# Side-chain swaps in a minibinder against a Paenibacillus AMP-binding protein

The target was an AMP-binding protein from Paenibacillus, possibly a single domain of it.

Target sequence: TPEATAVVYEDKQLSYGELNEQANRLACTLREGGIGGESIVGILADRSVDLLVGVMAVWKAGGAYVPLDPEYPSERIRFMLEDSGATVLLTQTHLQDQAQAWLAEDSALQSVRCLCLDDEKSYTGDGANGPDV

Starting minibinder, 72 residues: QKFEEGNLKIYLPKDDGLEEFQEEILFAMLYVLRQMIKEGVASERQKRYYRQLKKILKRYGDPEEFEEFLNQ

Co-folded model of the target and the binder:
């Protein structure tokens, strides 16, 4: 059942059904923002359930993700975003201010849109059905 | 460089291959998808993701970690 035992990390727990529903909602948000089959989405997040939701959502939207470890030097993170041509950055609230500062000061990255995996505003639509890709 | 199998796409800079951070994430996803299938809650699309991710990790992942996955 969708309520079966789930992924647990640092006191956060989701059933497998909940993970799928959140990934569907985030994927819809990504599609509404223009993400599709040729799109690159950066994911800058700690090892967490949020990270897994993000990866699944990018795949459900039809895009490719770029893995960005928060422990990478900032210059490496910026290079990977530039080289990939990412148009969206999924991150976490505690990383958002730093990430937005990096995007704003780099002329190649100023058009990159930033969304937070732990912000409920990123999760819209019906969790039962994600985009079909 | 994109690692791609069907609908699953992972972008990495050329010549980097799969790094430890990336392998950790992808193996975690592989375990999650397998468990969803075992529990009868995986959609047909998620069964496809599982097969595609399994192929990616067999081809590009740490062989010892992949064997561990198969043996559990």
């Amino acid at each position: 059942t969708p309520e079966a035992t789930a992924v647990v990390y640092e006191d956060k727990q989701l059933s497998y059904g909940e993970l799928n529903e959140q990934a569907n909602r985030l994927a819809c948000t990504l599609r509404e923002g223009g993400i599709g089959g040729e799109s690159i989405v950066g994911i800058l997040a700690d090892r967490s359930v949020d990270l897994l939701v993000g990866v699944m959502a990018v795949w459900k939207a039809g895009g490719a993700y770029v893995p960005l470890d928060p422990e990478y030097p900032s210059e490496r993170i910026r290079f990977m975003l530039e080289d990939s041509g990412a148009t969206v950055l999924l991150t976490q609230t505690h990383l958002q201010d730093q990430a937005q500062a990096w995007l704003a000061e780099d002329s190649a990255l100023q058009s990159v849109r930033c969304l937070c995996l732990d912000d409920e505003k990123s999760y819209t639509g019906d969790g039962a059905n994600g985009p079909d890709v | 460089q994109k690692f791609e199998e069907g609908n699953l796409k992972i972008y990495l800079p050329k010549d980097d291959g799969l790094e430890e951070f990336q392998e950790e994430i992808l193996f975690a996803m592989l375990y999650v998808l397998r468990q969803m299938i075992k529990e009868g809650v995986a959609s047909e699309r998620q069964k496809r993701y599982y097969r595609q991710l399994k192929k990616i990790l067999k081809r590009y992942g740490d062989p010892e970690e992949f064997e561990e996955f198969l043996n559990q």

The site spanned a target strand bearing Ala64 to Pro67 and a helical surface bearing Leu51, Met56 and Trp59, along with Tyr16, Asn20, Arg47 and Arg76. The binder paired its second strand with the target strand and laid two helices against the surrounding surface.

All structures and interface scores came from a prediction model, and none was confirmed by experiment. Each trial made one swap in the best design so far, and only a swap that scored above that design was carried forward.

## Trial 1: Gln35Met

Gln35, in the binder's first helix, rested against target Tyr16. With methionine there, the design scored level with the start. Met35 kept the tyrosine contact, suggesting that it did not depend on the glutamine amide.

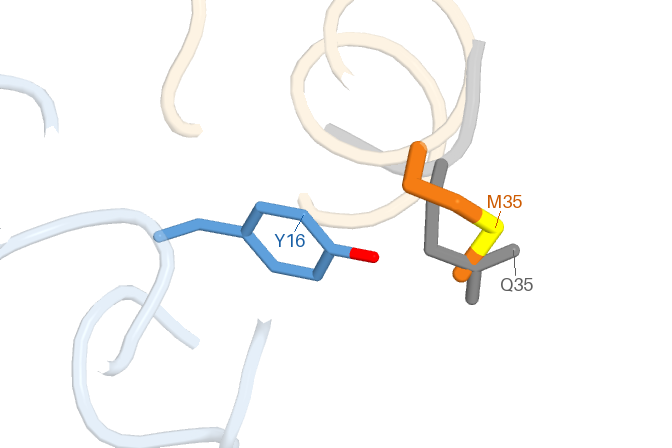
Gln35Met beside target Tyr16, with the old side chain in gray, the new in orange and the target in blue. Here and below, any dashes link polar atoms that lie close in one sampled model; some don't hold up in repeat predictions, and the text doesn't count them.

## Trial 2: Glu23Thr

Threonine replaced binder Glu23, a first-helix residue without a lasting target contact. The score was essentially unchanged. Thr23 found no partner either, which probably explains why the charge was dispensable.

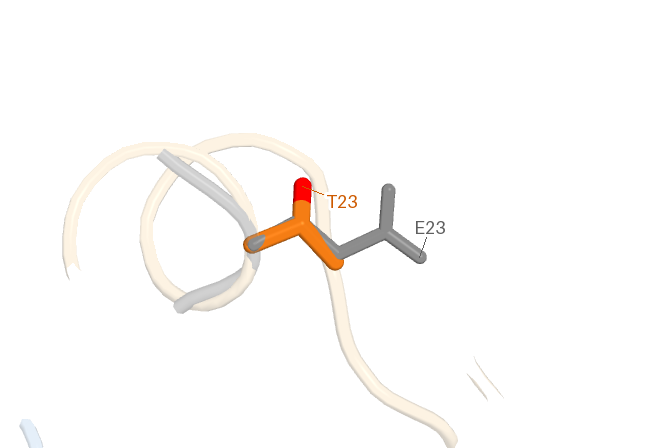
Glu23Thr, with no target residue near enough to draw.

## Trial 3: Gln22Tyr

Binder Gln22, in the first helix, hydrogen-bonded to target Tyr65 and lay against both that residue and Pro67. The tyrosine variant scored below the best design so far. Its ring preserved the packing but not the hydrogen bond, a plausible source of the decline.

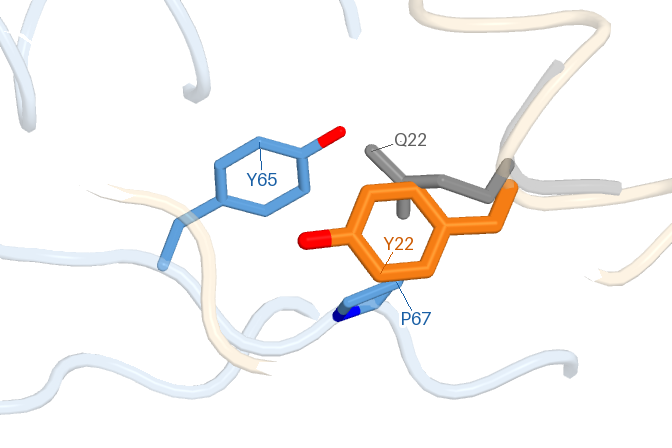
Gln22Tyr with target Tyr65 and Pro67.

## Trial 4: Glu19Ala

From a binder loop, Glu19 formed a hydrogen bond with target Tyr72 and a salt bridge with target Arg76. Shortening it to alanine left the score about the same. Ala19 only grazed Tyr72, so the lost polar interactions apparently added little, perhaps because water competes for such groups.

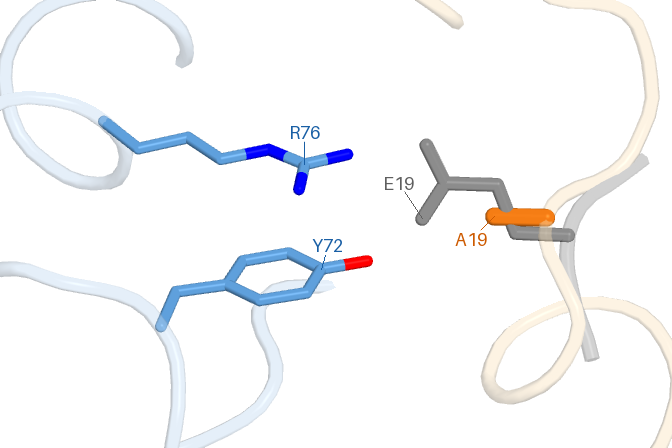
Glu19Ala with target Tyr72 and Arg76.

## Trial 5: Gln35Ile

Binder Gln35, the neighbor of target Tyr16, was next changed to isoleucine. The two designs were comparable by the score. Ile35 still met Tyr16, although binder Lys9 and Ile10 lost contacts along the paired strand. As with methionine, a nonpolar side chain seemed acceptable without offering an advantage.

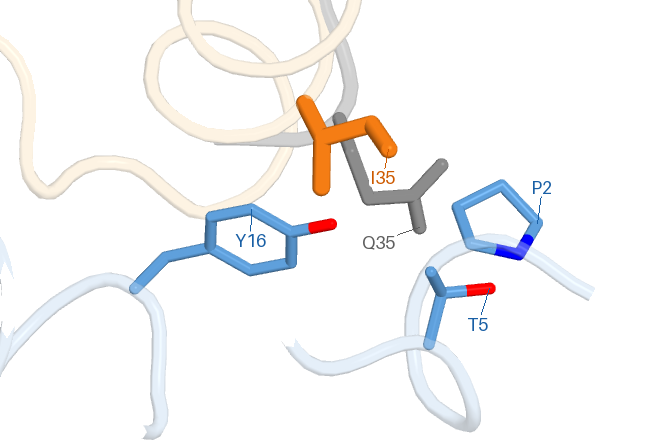
Gln35Ile with target Pro2, Thr5 and Tyr16.

## Trial 6: Glu39Pro

Glu39, late in the binder's first helix, only brushed target Thr1, Thr5 and Tyr16. Proline in its place scored far below the best design so far. Pro39 had no persistent target contact, but losing such faint contacts hardly explains the drop. More likely, proline disturbed the helix, since its backbone cannot donate a hydrogen bond.

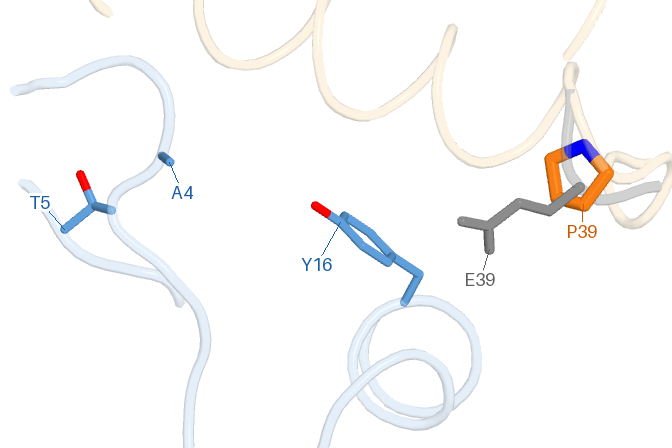
Glu39Pro with target Ala4, Thr5 and Tyr16.

## Trial 7: Leu26Ala

Alanine replaced binder Leu26, which sat against target Trp59 from the first helix. The variant was far inferior by the score. It could not be placed reliably on the target, so its contacts were unknown. Removing most of the leucine may have left a hydrophobic gap beside the tryptophan.

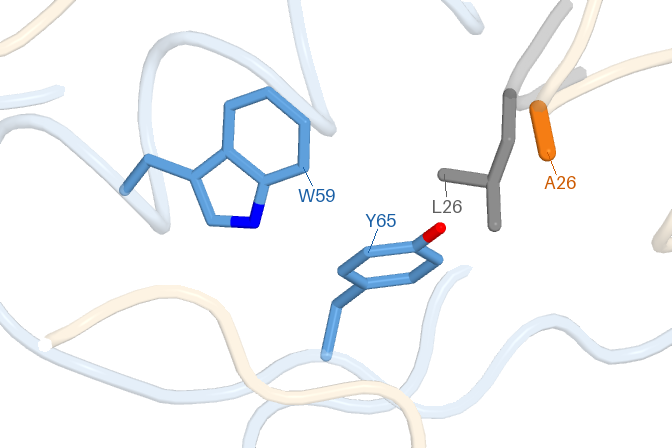
Leu26Ala with target Trp59 and Tyr65.

## Trial 8: Leu8Trp

Leu8, on the binder's second strand, also touched target Trp59. Tryptophan at this position scored below leucine. Trp8 still reached Trp59, but the backbone hydrogen bond between binder Lys9 and target Tyr65 disappeared amid other rearrangements. The bulky ring may have fitted this space less well.

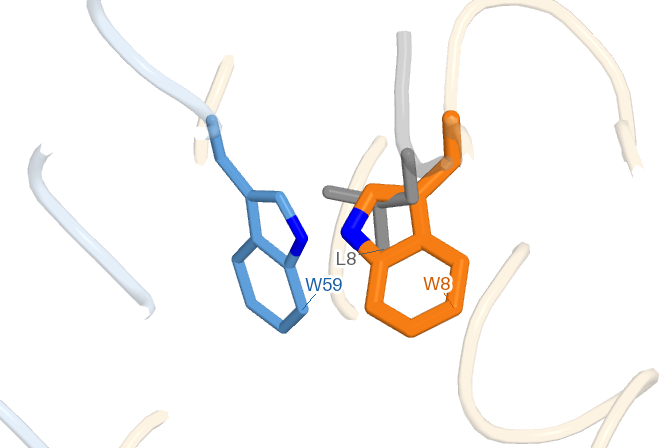
Leu8Trp with target Trp59.

## Trial 9: Lys9Gln

On the same binder strand, Lys9 hydrogen-bonded to the backbones of target Gly37 and Gly62, touched Gly63 and Ala64, and used its own backbone to bond with Trp59 and Tyr65. A swap to glutamine made no appreciable difference to the score. Gln9 retained only the Trp59 bond and Ala64 packing, implying that the rest of the network was replaceable.

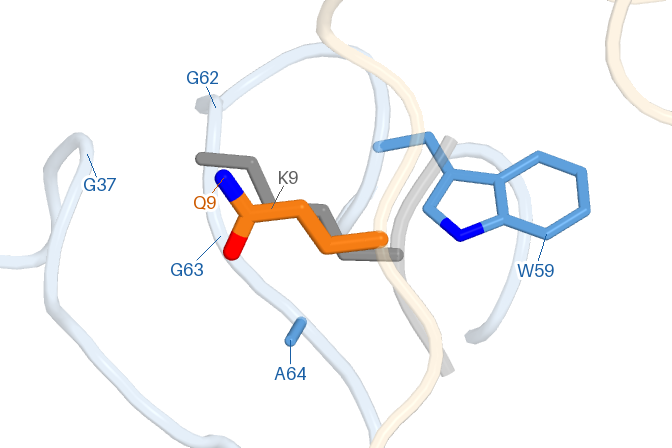
Lys9Gln with target Gly37, Trp59, Gly62, Gly63 and Ala64.

## Trial 10: Leu26His

Binder Leu26, against target Trp59, was exchanged for histidine. This design scored far below the best design so far. The binder shifted, with His26 touching and hydrogen-bonding to target Tyr65 instead, while binder Lys9 lost its backbone bonds to Trp59 and Tyr65. A polar ring appeared to be a poor substitute for leucine's nonpolar fit.

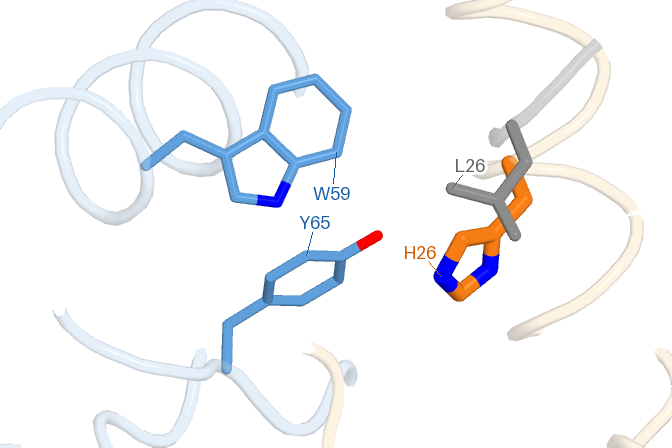
Leu26His with target Trp59 and Tyr65.

## Trial 11: Leu26Tyr

Tyrosine then took the place of binder Leu26 beside target Trp59. By the score, the result was far inferior. The model settled on no dependable arrangement of the complex. Taken with alanine and histidine, this suggested that the position needed both the size and the aliphatic character of leucine.

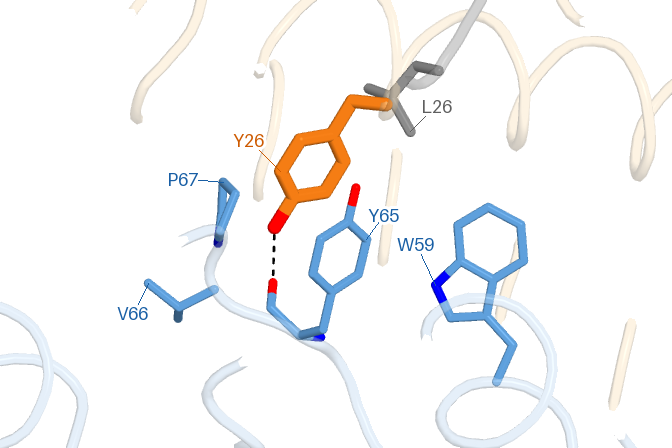
Leu26Tyr with target Trp59, Tyr65, Val66 and Pro67.

## Trial 12: Tyr60Phe

Tyr60, in the binder's second helix, had no regular partner on the target. Phenylalanine scored on a par with it. Phe60 likewise stayed off the interface, so the hydroxyl seemed unimportant, although some contacts changed around binder Lys9 and Tyr11.

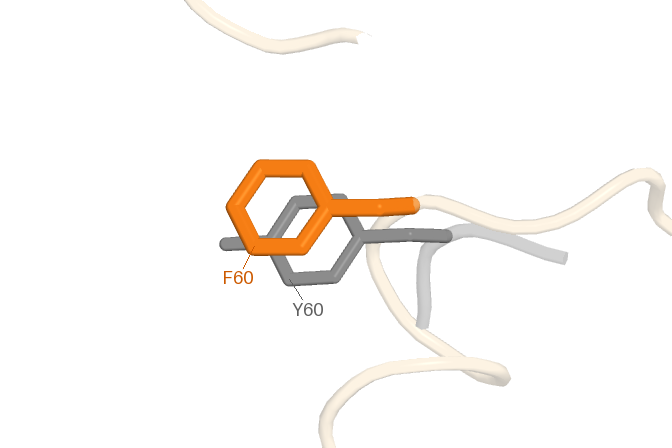
Tyr60Phe, with no target residue within drawing distance.

## Trial 13: Phe21Pro

Phe21, early in the binder's first helix, contacted target Arg47, Leu51, Pro67, Leu68 and Asp69. Swapping it for proline left the score roughly where it was. Pro21 merely skimmed Asp69, while binder Gln22 gained a hydrogen bond to target Tyr72. That bond may have offset the lost packing, and proline is often tolerated in a helix's first turn.

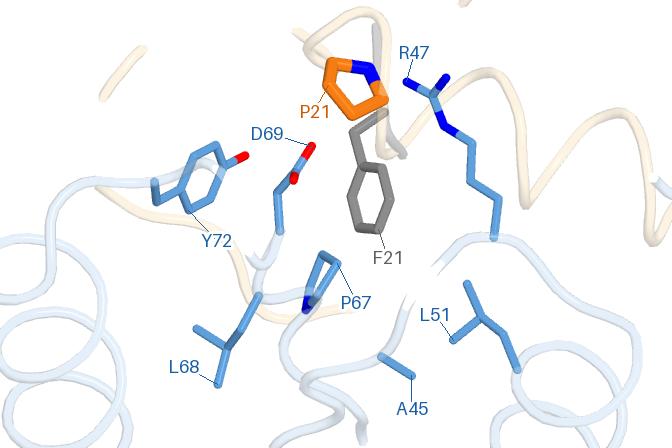
Phe21Pro with nearby target residues, including Arg47, Leu51, Pro67, Asp69 and Tyr72.

## Trial 14: Leu8Tyr

Binder Leu8, the strand residue touching target Trp59, was changed to tyrosine. The variant was inferior by the score. Tyr8 kept that contact, and binder Arg45 moved its hydrogen bond from the backbone of target Pro131 to that of Val133, as it had with Trp8. The contacts gave no clear cause, but both results pointed to a poorer fit for large aromatic rings.

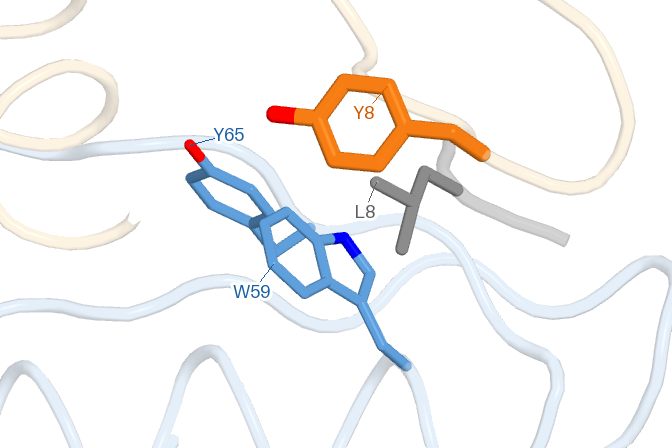
Leu8Tyr with target Trp59 and Tyr65.

## Trial 15: Met29Leu

Met29, in the binder's first helix, lay against target Leu52 and Met56. Leucine there scored above the best design so far and was carried forward. Leu29 held those contacts and added target Val55 and Trp59. Its branched, less flexible side chain probably suited this hydrophobic patch better.

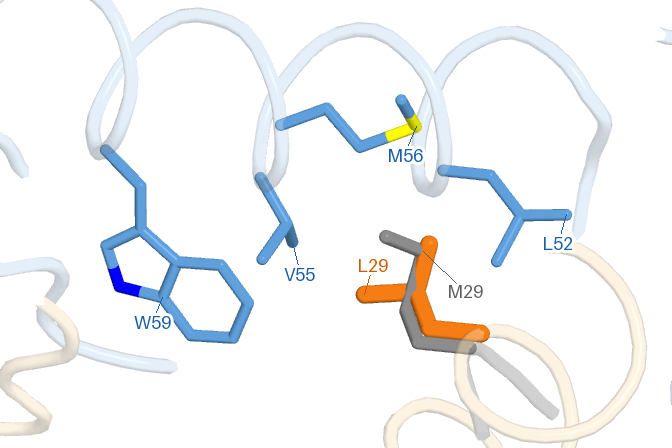
Met29Leu with target Leu52, Val55, Met56 and Trp59.

## Trial 16: Arg45Gln

In the design carrying Leu29, Arg45 of the binder's second helix formed a salt bridge with target Asp132. The glutamine variant scored about equally. Gln45 hydrogen-bonded to target Lys60 instead, so one polar interaction may have compensated for another. Arginine was retained.

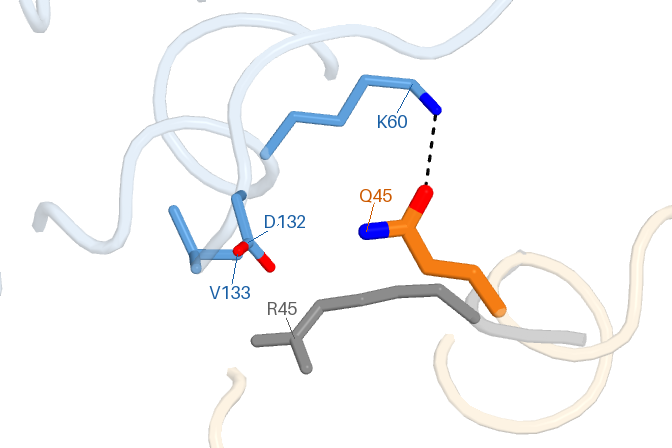
Arg45Gln with target Lys60, Asp132 and Val133.

## Trial 17: Met36Leu

Leucine replaced binder Met36, a first-helix residue resting on target Tyr16. The design scored below the best design so far. Leu36 still touched Tyr16, but binder Gln46 lost its hydrogen bond to target Asn20, and binder Tyr49 parted from target Lys60. Branching here may have unsettled the second helix.

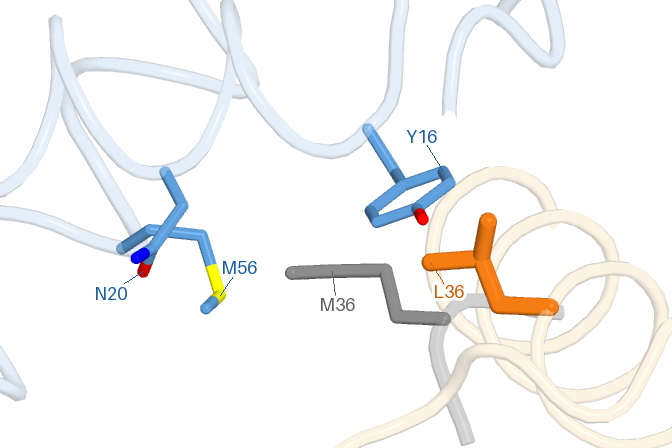
Met36Leu with target Tyr16, Asn20 and Met56.

## Trial 18: Gln46Asn

Binder Gln46, in the second helix, both touched and hydrogen-bonded to target Asn20. Asparagine proved superior by the score and was kept. Asn46 preserved the bond, while binder Met36 reached target Leu19 and binder Arg45 met target Lys60, although binder Leu29 left target Leu52. The shorter amide may have let the helices settle closer to this part of the target.

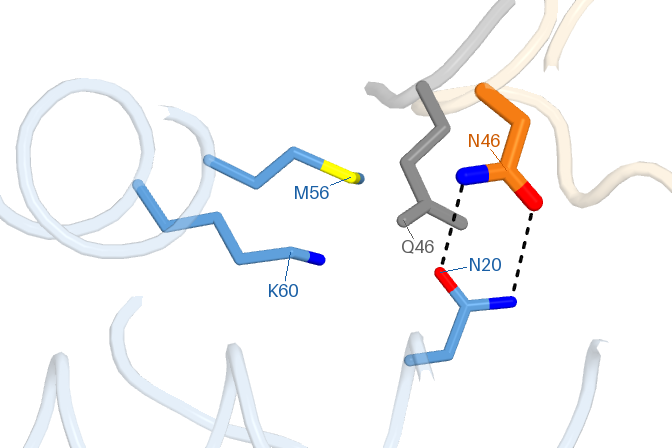
Gln46Asn with target Asn20, Met56 and Lys60.

## Final design: Met29Leu + Gln46Asn

The overall best design carried Met29Leu + Gln46Asn. It scored far above the start, and its interface was predicted with confidence.

Final sequence: QKFEEGNLKIYLPKDDGLEEFQEEILFALLYVLRQMIKEGVASERNKRYYRQLKKILKRYGDPEEFEEFLNQ

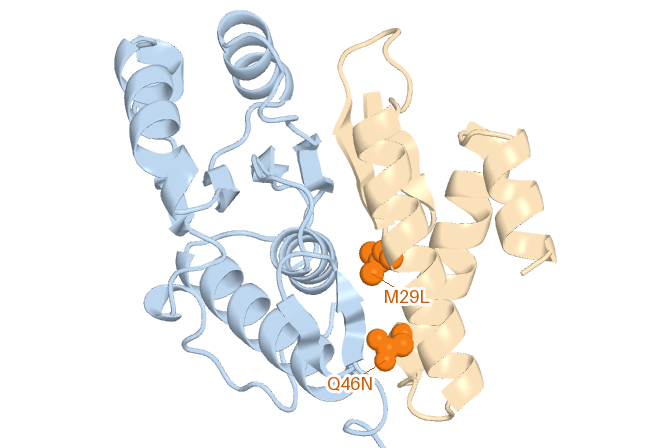
The final complex, with the target in pale blue, the binder in pale orange and the side chains from Met29Leu + Gln46Asn as orange spheres.

## What the predictions favored

The predictions favored medium-sized aliphatic side chains around target Trp59, with leucine at binder positions 8, 26 and 29. Of these, position 26 showed the largest losses when changed. The preference was local, since methionine outscored leucine at binder position 36, beside target Tyr16. Hydrogen-bonding amides suited binder position 46, where asparagine met target Asn20, and position 22, where glutamine bonded to target Tyr65 at the start and Tyr72 at the end.

The final model also retained strand pairing from binder Lys9 and Tyr11 to target Tyr65, and salt bridges from binder Asp16 and Glu24 to target Arg76 and Arg47, respectively. Tyr11, Asp16 and Glu24 were never swapped, so their importance remained untested. Binder positions 9, 19, 21, 23, 35, 45 and 60 tolerated the swaps tried, sometimes despite losing contacts.

For better predicted binding, the binder changes to avoid were alanine or polar aromatic rings at position 26, large aromatics at 8, tyrosine at 22, leucine at 36 and proline at 39.